A nanobody against bacterial holo-[acyl-carrier-protein] synthase

The nanobody covered a patch of its target where a strand runs through a loop into a short helix, a surface mixing charged side chains, nonpolar ones and exposed backbone. The target was bacterial holo-[acyl-carrier-protein] synthase. Everything said here about structure and binding comes from computational prediction, with nothing measured.

Target sequence: MGVLGIGFDLVTVSEFAEQMDRPGTAMLDNFTPGERRDAATRSSDPARHFAARWAAKEAVIKAWSTSHFASPPVLPEMVHHLIEVVTDAWGRPGIRLRGDVAEYLMDARIHISLTHDGDMAGAFAVIESP

Starting nanobody: QVQLVESGGGLVQPGGSLRLSCAASGFTFGDYFTTWVRQAPGKGPEWIAVIHGDGIPYRTDSTKGRFTISRDNAKNTLYLQMTSLKPEDTALYYCAKVLVFNGRFEIEYRGPGTQVTVSS

The predicted pose of the binder on its target:
Amino acid sequence: MGVLGIGFDLVTVSEFAEQMDRPGTAMLDNFTPGERRDAATRSSDPARHFAARWAAKEAVIKAWSTSHFASPPVLPEMVHHLIEVVTDAWGRPGIRLRGDVAEYLMDARIHISLTHDGDMAGAFAVIESP
Amino acid sequence: QVQLVESGGGLVQPGGSLRLSCAASGFTFGDYFTTWVRQAPGKGPEWIAVIHGDGIPYRTDSTKGRFTISRDNAKNTLYLQMTSLKPEDTALYYCAKVLVFNGRFEIEYRGPGTQVTVSS
Repeated sequence: MGVLGIGFDLVTVSEFAEQMDRPGTAMLDNFTPGERRDAATRSSDPARHFAARWAAKEAVIKAWSTSHFASPPVLPEMVHHLIEVVTDAWGRPGIRLRGDVAEYLMDARIHISLTHDGDMAGAFAVIESP
Repeated sequence: QVQLVESGGGLVQPGGSLRLSCAASGFTFGDYFTTWVRQAPGKGPEWIAVIHGDGIPYRTDSTKGRFTISRDNAKNTLYLQMTSLKPEDTALYYCAKVLVFNGRFEIEYRGPGTQVTVSS
């Protein structure tokens, strides 16, 4: 039992919103149908909602990458849609994993904390081995 | 959208064999974990085995090699080979698309199931 890695990410909400609004963007492809549904139904500020979830996905990726210090990366480049941020009935965040990410991290527990303040959204991730 | 349709169930005598199939559509089959689960009346679900895209199975049950999970990614089909069947194997068998949460497998979508009845 122990910490495999930690990751932290900050996202400027207004800049993230501009990326989401660009013609021809594939940015929404990084979010699951559940995440998109949550943004529409549970948030008064969808841009902040998506920015926080992007930060969470990035934090998880960084936490995983840190656990492979001095080793080549093993995850494919397009993994954000395989790392889903969910919330329980009380709004507490958790991480669902699919595909190759789920295979690599199937035994791990992922702890996640999300925050916003002003135009910033952030996330902190800890990956723990059993 | 996501569909999982089981087949191959039926009535079989103790000691017999059955091969269950699960036809999958609406997702990239080879990229995800899938599983067989059984549900007997009045009992909780029992996970038999989980398999991922590389074909390596993870067993989670007490069948101890009587049941073998496999997949054919070209046909988008999951299989369960059952041998040495016993009356206690009587259950509704269903397949499911699986994700990971808190280090545990979770069912995202399941099929309606196929009934297996083991009786003399």

Residues are numbered sequentially along each chain, without an antibody numbering scheme. Each variant was made from, and compared with, the best design so far, called the current lead.

The first variant, Y32F with E106L, was predicted to diminish binding sharply. In the starting nanobody, Tyr32 in CDR1 lay against target Arg98, and Glu106 in CDR3 formed a salt bridge with target Arg96. The replacements removed a hydroxyl and a negative charge beside these arginines, but the variant could not be placed reliably, leaving its contacts unknown.

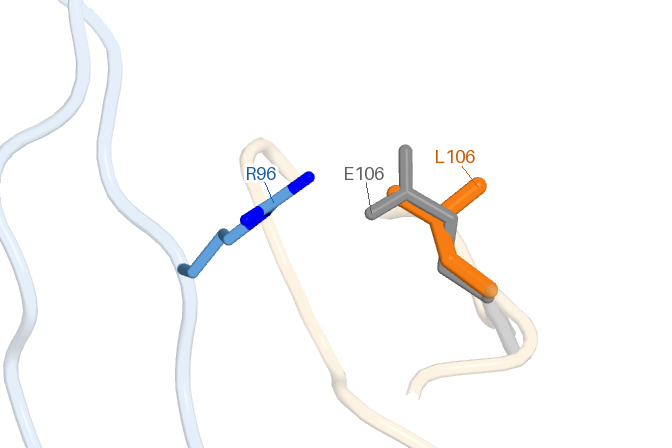
E106L near target Arg96, overlaid on the earlier pose, with the old side chain gray, the new one orange and the target blue. These views use one predicted model apiece and draw its polar contacts as dashes; a bond that most other predictions lack is treated as absent in the text.

V100F with N102E, both in CDR3, was strongly disfavored by the calculation. Binder Val100 had made a backbone hydrogen bond with target Leu97 and nestled against target Ala102 and Met106, while binder Asn102 only grazed the surface. No dependable complex emerged; phenylalanine may have been too bulky for the valine's space.

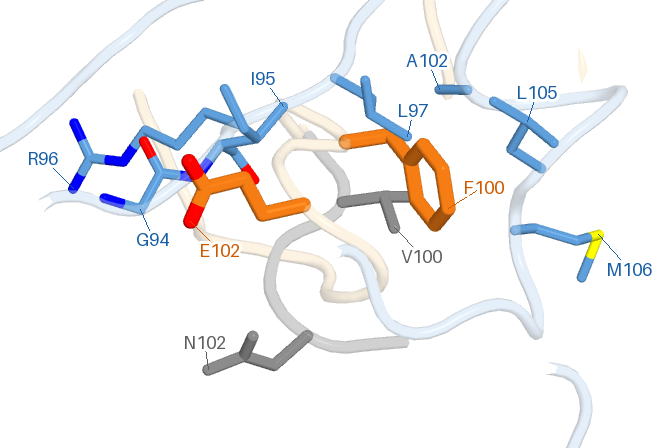
V100F and N102E overlaid on the earlier pose, with target Leu97, Ala102 and Met106.

G55R with L99Y was expected to enhance affinity and became the current lead. In CDR2, where glycine had made no lasting contact, Arg55 formed a salt bridge with Glu103 on the target helix. In CDR3, Tyr99 kept leucine's packing against target Arg96 and Arg98 and added a hydrogen bond to Arg96. Either new interaction could explain the gain. Binder Asp31 and Pro57 also came into contact with the target, while Tyr58 lost its contact.

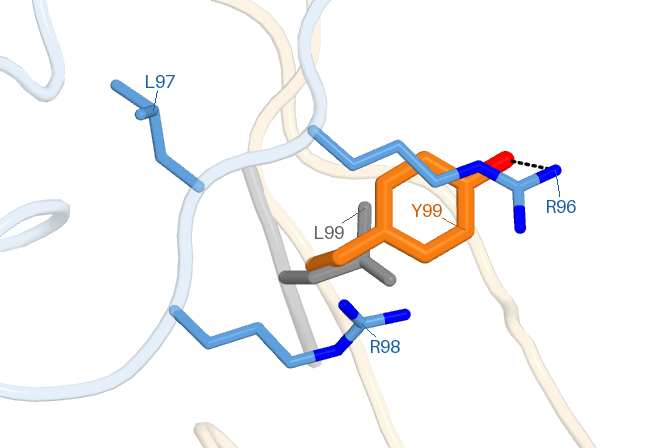
L99Y beside target Arg96, Leu97 and Arg98.

The calculation disfavored D31I with F101H. In CDR1, Ile31 preserved aspartate's contacts with target Leu82 and Gly99 and also reached Arg98. In CDR3, Phe101 had covered the target strand at Gly94, Ile95 and Arg96, whereas the smaller, more polar histidine only brushed Ile95. That lost packing seemed the likelier cause.

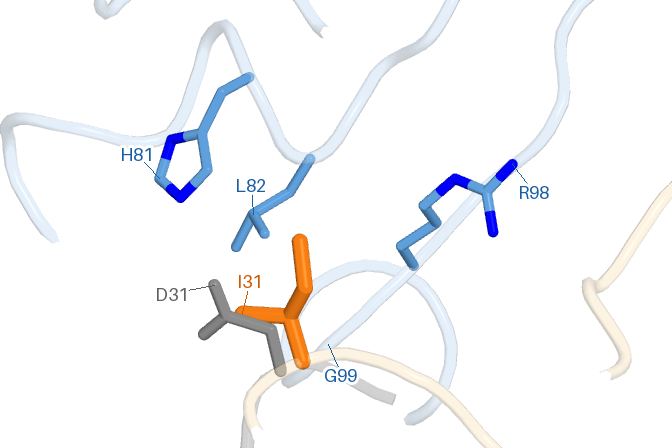
D31I with target His81, Leu82, Arg98 and Gly99.

N102Q with F105P left predicted binding about the same and was not kept. Binder Gln102 traded asparagine's contact with target Arg109 for a hydrogen bond to the backbone of target Ile110. Binder Phe105 had only skimmed target Met106, so proline perhaps had little contact to lose.

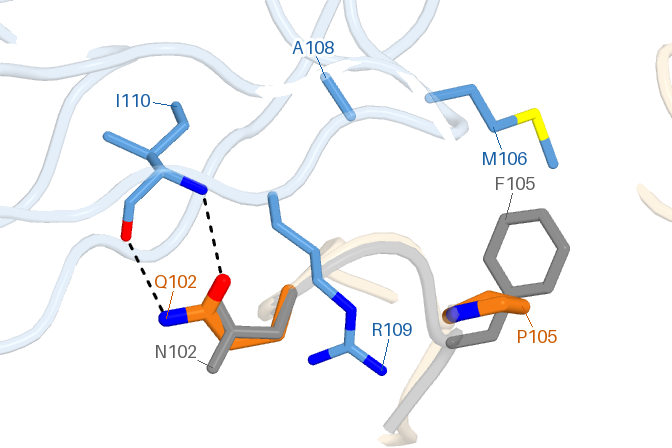
N102Q and F105P near target Met106, Arg109 and Ile110.

Pairing N102Q with P57I was predicted to boost binding, and both replacements were carried forward. Binder Gln102 again reached the backbone of target Ile110. In CDR2, Ile57 extended proline's packing on target Met106 to include Glu103, while binder His52 and Arg55 gained polar contacts with target Asp100. The previous variant hinted that isoleucine mattered more, though it was never tested alone.

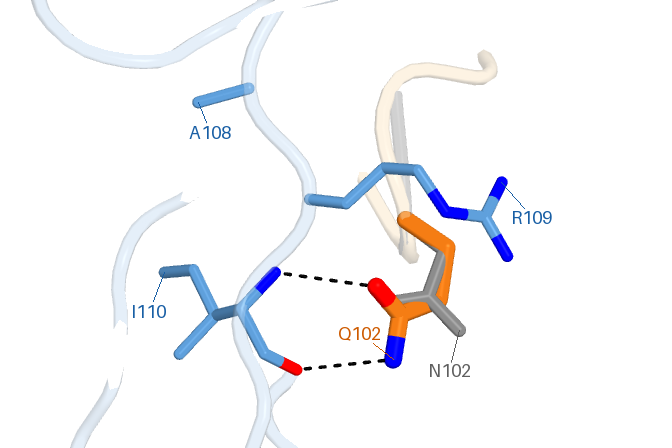
N102Q beside target Ala108, Arg109 and Ile110.

Y99E with F101L was expected to reduce affinity greatly. Binder Glu99 formed salt bridges with target Arg96 and Arg98, but also sat near the like charge of target Glu84. Binder Leu101 retained only the Arg96 part of phenylalanine's footprint on the target strand. The new salt bridges apparently could not offset the repulsion and lost contacts.

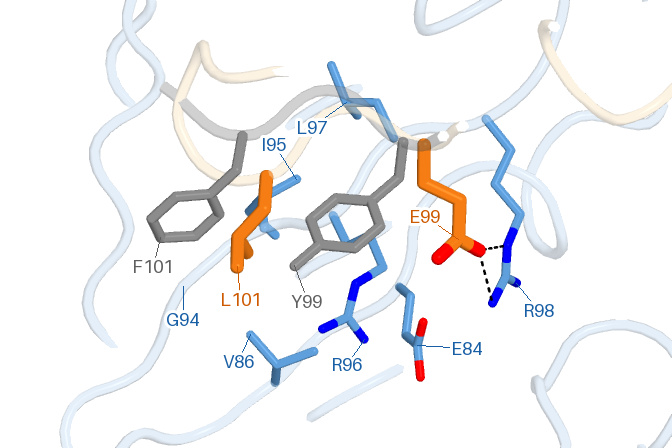
Y99E and F101L with target Glu84, Ile95, Arg96 and Arg98.

Y99Q with G103Y was heavily disfavored by the calculation, which found no reliable binding arrangement. Glutamine removed the binder ring that had rested on target Arg96 and Arg98. Gly103 in CDR3 had bonded backbone to backbone with target Ala108, a close approach that a large side chain might obstruct.

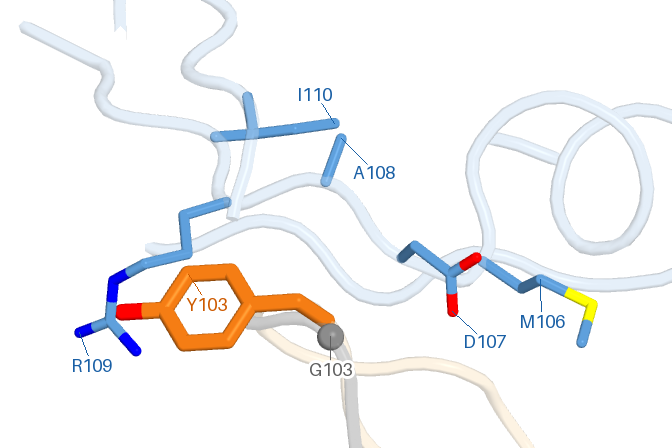
G103Y overlaid on the earlier pose, near target Met106, Ala108 and Arg109.

Predicted affinity hardly moved with F33W and Q102Y, so the current lead stayed. In CDR1, Trp33 kept phenylalanine's contacts with target Ala102 and Glu103, reached Met106 and hydrogen bonded to the Gly99 backbone. Binder Tyr102 leaned on target Arg109 but gave up the bond to Ile110. Gains and losses may have cancelled.

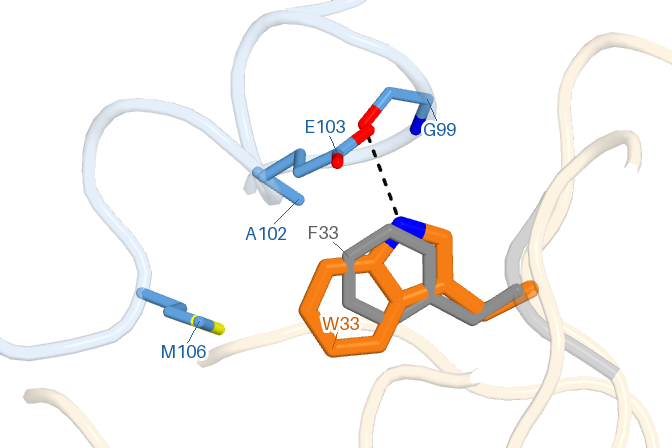
F33W with target Gly99, Ala102, Glu103 and Met106.

F33N with R104W was predicted to diminish binding severely. Binder Phe33 had rested on the target helix, which a small, polar asparagine would probably cover poorly, while Arg104 in CDR3 had scarcely met target Met106. Without a trustworthy model of the complex, the cause remained open.

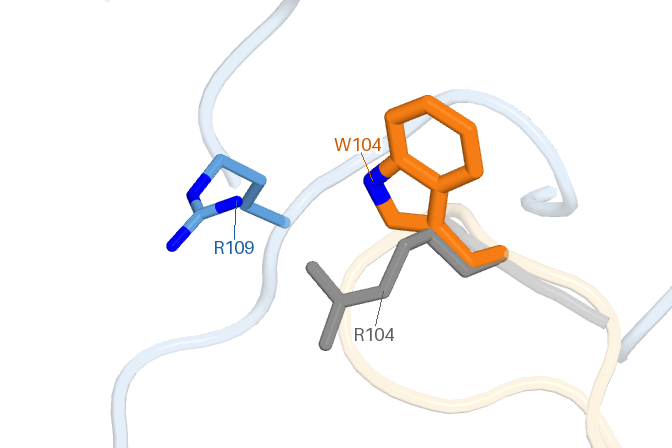
R104W overlaid on the earlier pose, beside target Arg109.

The calculation strongly disfavored Q102Y with R104E. Binder Tyr102 exchanged the hydrogen bond to target Ile110 for packing on Arg109 and His111. Binder Glu104, like the arginine before it, only grazed target Met106. Since Q102Y had been tolerated alongside F33W, suspicion fell on the charge reversal, although the contacts did not explain so large a drop.

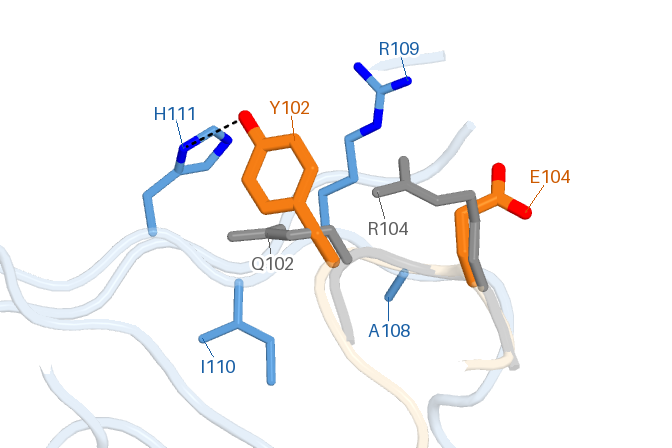
Q102Y and R104E near target Arg109, Ile110 and His111.

Combining Y32E and Y99Q was expected to reduce affinity by a wide margin. Binder Glu32 lost tyrosine's packing on target Arg98, and neighboring binder Asp31 lost its contacts too. Binder Gln99 still touched target Arg96 and hydrogen bonded to Arg98, but no longer packed against the latter. Flat aromatic rings seemed to suit these arginines better than flexible polar groups.

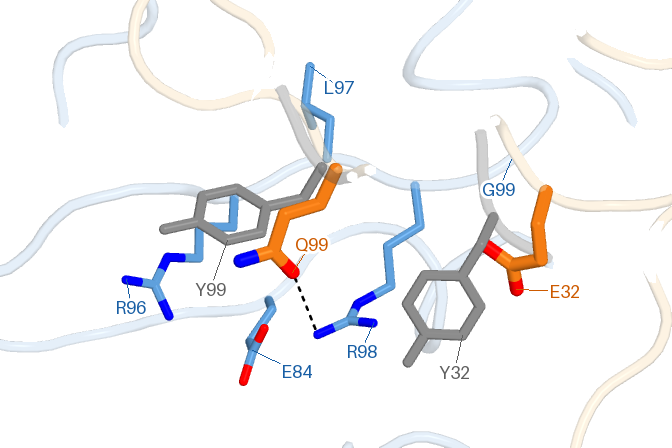
Y32E and Y99Q with target Arg96, Arg98 and Gly99.

F29V with R104K was favored by the calculation and became the current lead. Position 29 in CDR1 had no persistent target contact before or after, and binder Lys104 lacked even arginine's faint touch on target Met106. The benefit may have been indirect: binder Phe33 gained target Met106, and binder His52 gained contacts with target Asp100 and Glu103, while binder Asp31 loosened its hold.

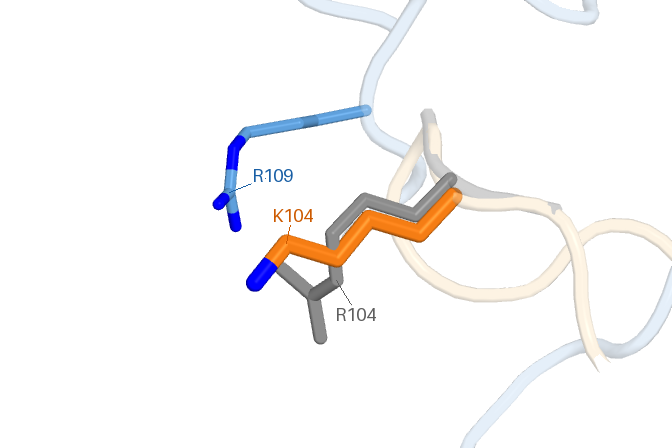
R104K beside target Arg109.

H52N with R55N made no appreciable difference to predicted binding and was set aside. Binder Asn52 packed less widely than histidine but hydrogen bonded to target Asp100 and Glu103. Binder Asn55 replaced the salt bridge to target Glu103 with a hydrogen bond. This acidic patch apparently accepted neutral donors too.

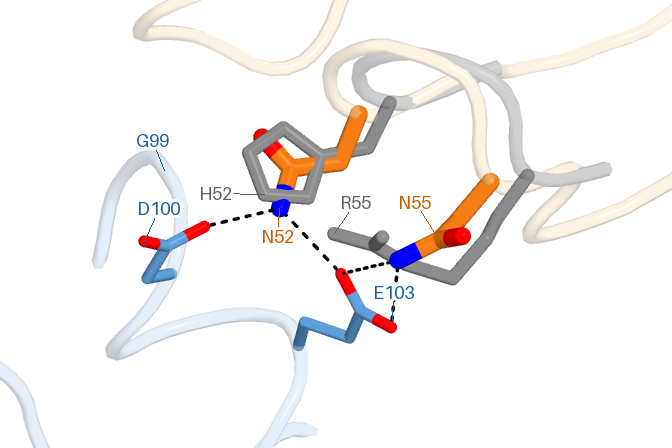
H52N and R55N with target Gly99, Asp100 and Glu103.

D31M with F101L was predicted to diminish binding. Binder residue 31 only brushed target Gly99 in either form. Binder Leu101, however, made just glancing contact with target Ile95 and Arg96, again suggesting that the strand needed phenylalanine's broad face.

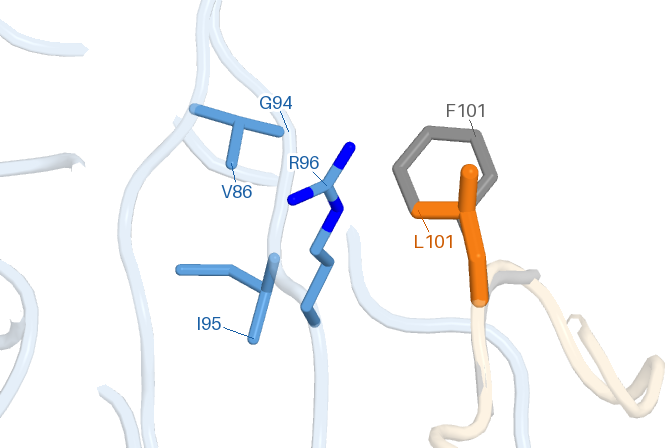
F101L with target Val86, Gly94, Ile95 and Arg96.

Y32T with F101I was expected to reduce affinity steeply. Binder Thr32 lost tyrosine's contact with target Arg98, and binder Ile101 held only Ile95 of the target strand. Binder Phe33 and His52 also shed some packing. The shorter, branched side chains probably could not span what the rings had covered.

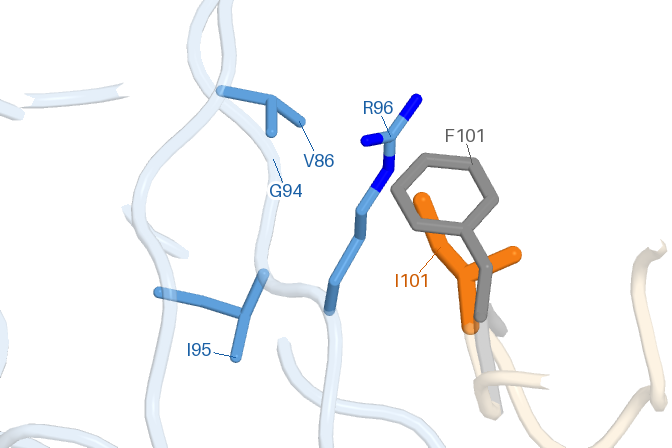
F101I against target Val86, Gly94, Ile95 and Arg96.

The best design overall carried F29V, G55R, P57I, L99Y, N102Q and R104K. Its interface was modelled with confidence, and it was predicted to bind far better than the start.

Final nanobody: QVQLVESGGGLVQPGGSLRLSCAASGFTVGDYFTTWVRQAPGKGPEWIAVIHGDRIIYRTDSTKGRFTISRDNAKNTLYLQMTSLKPEDTALYYCAKVYVFQGKFEIEYRGPGTQVTVSS

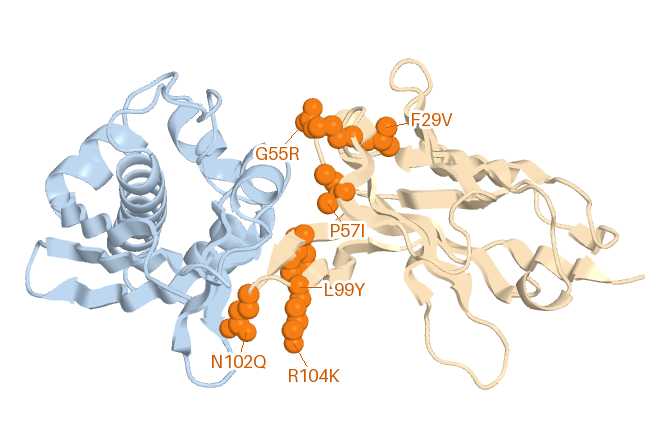
The whole final complex, with the target pale blue, the binder pale orange and side chains that differ from the start as orange spheres.

Against this target, the predictions favored aromatic side chains over the strand and its neighboring loop: binder Phe101 on target Gly94 to Arg96, binder Tyr99 on target Arg96 and Arg98, and binder Tyr32 on target Arg98, which also paired with binder Glu108. A compact binder Val100 bonded to the target backbone. Around target Ala102, Glu103 and Met106, they favored nonpolar bulk at binder positions 33 and 57, with hydrogen bond donors or a positive charge at 52 and 55 facing the helix's acidic residues.

The predictions disfavored variants that replaced binder Tyr32 or Phe101, put smaller polar residues at 33 or 99, added bulk at 100 or 103, or removed the positive charge at 104. Because every replacement came with a partner, these preferences remain inferences, best supported at positions 32, 99 and 101, where several variants agreed.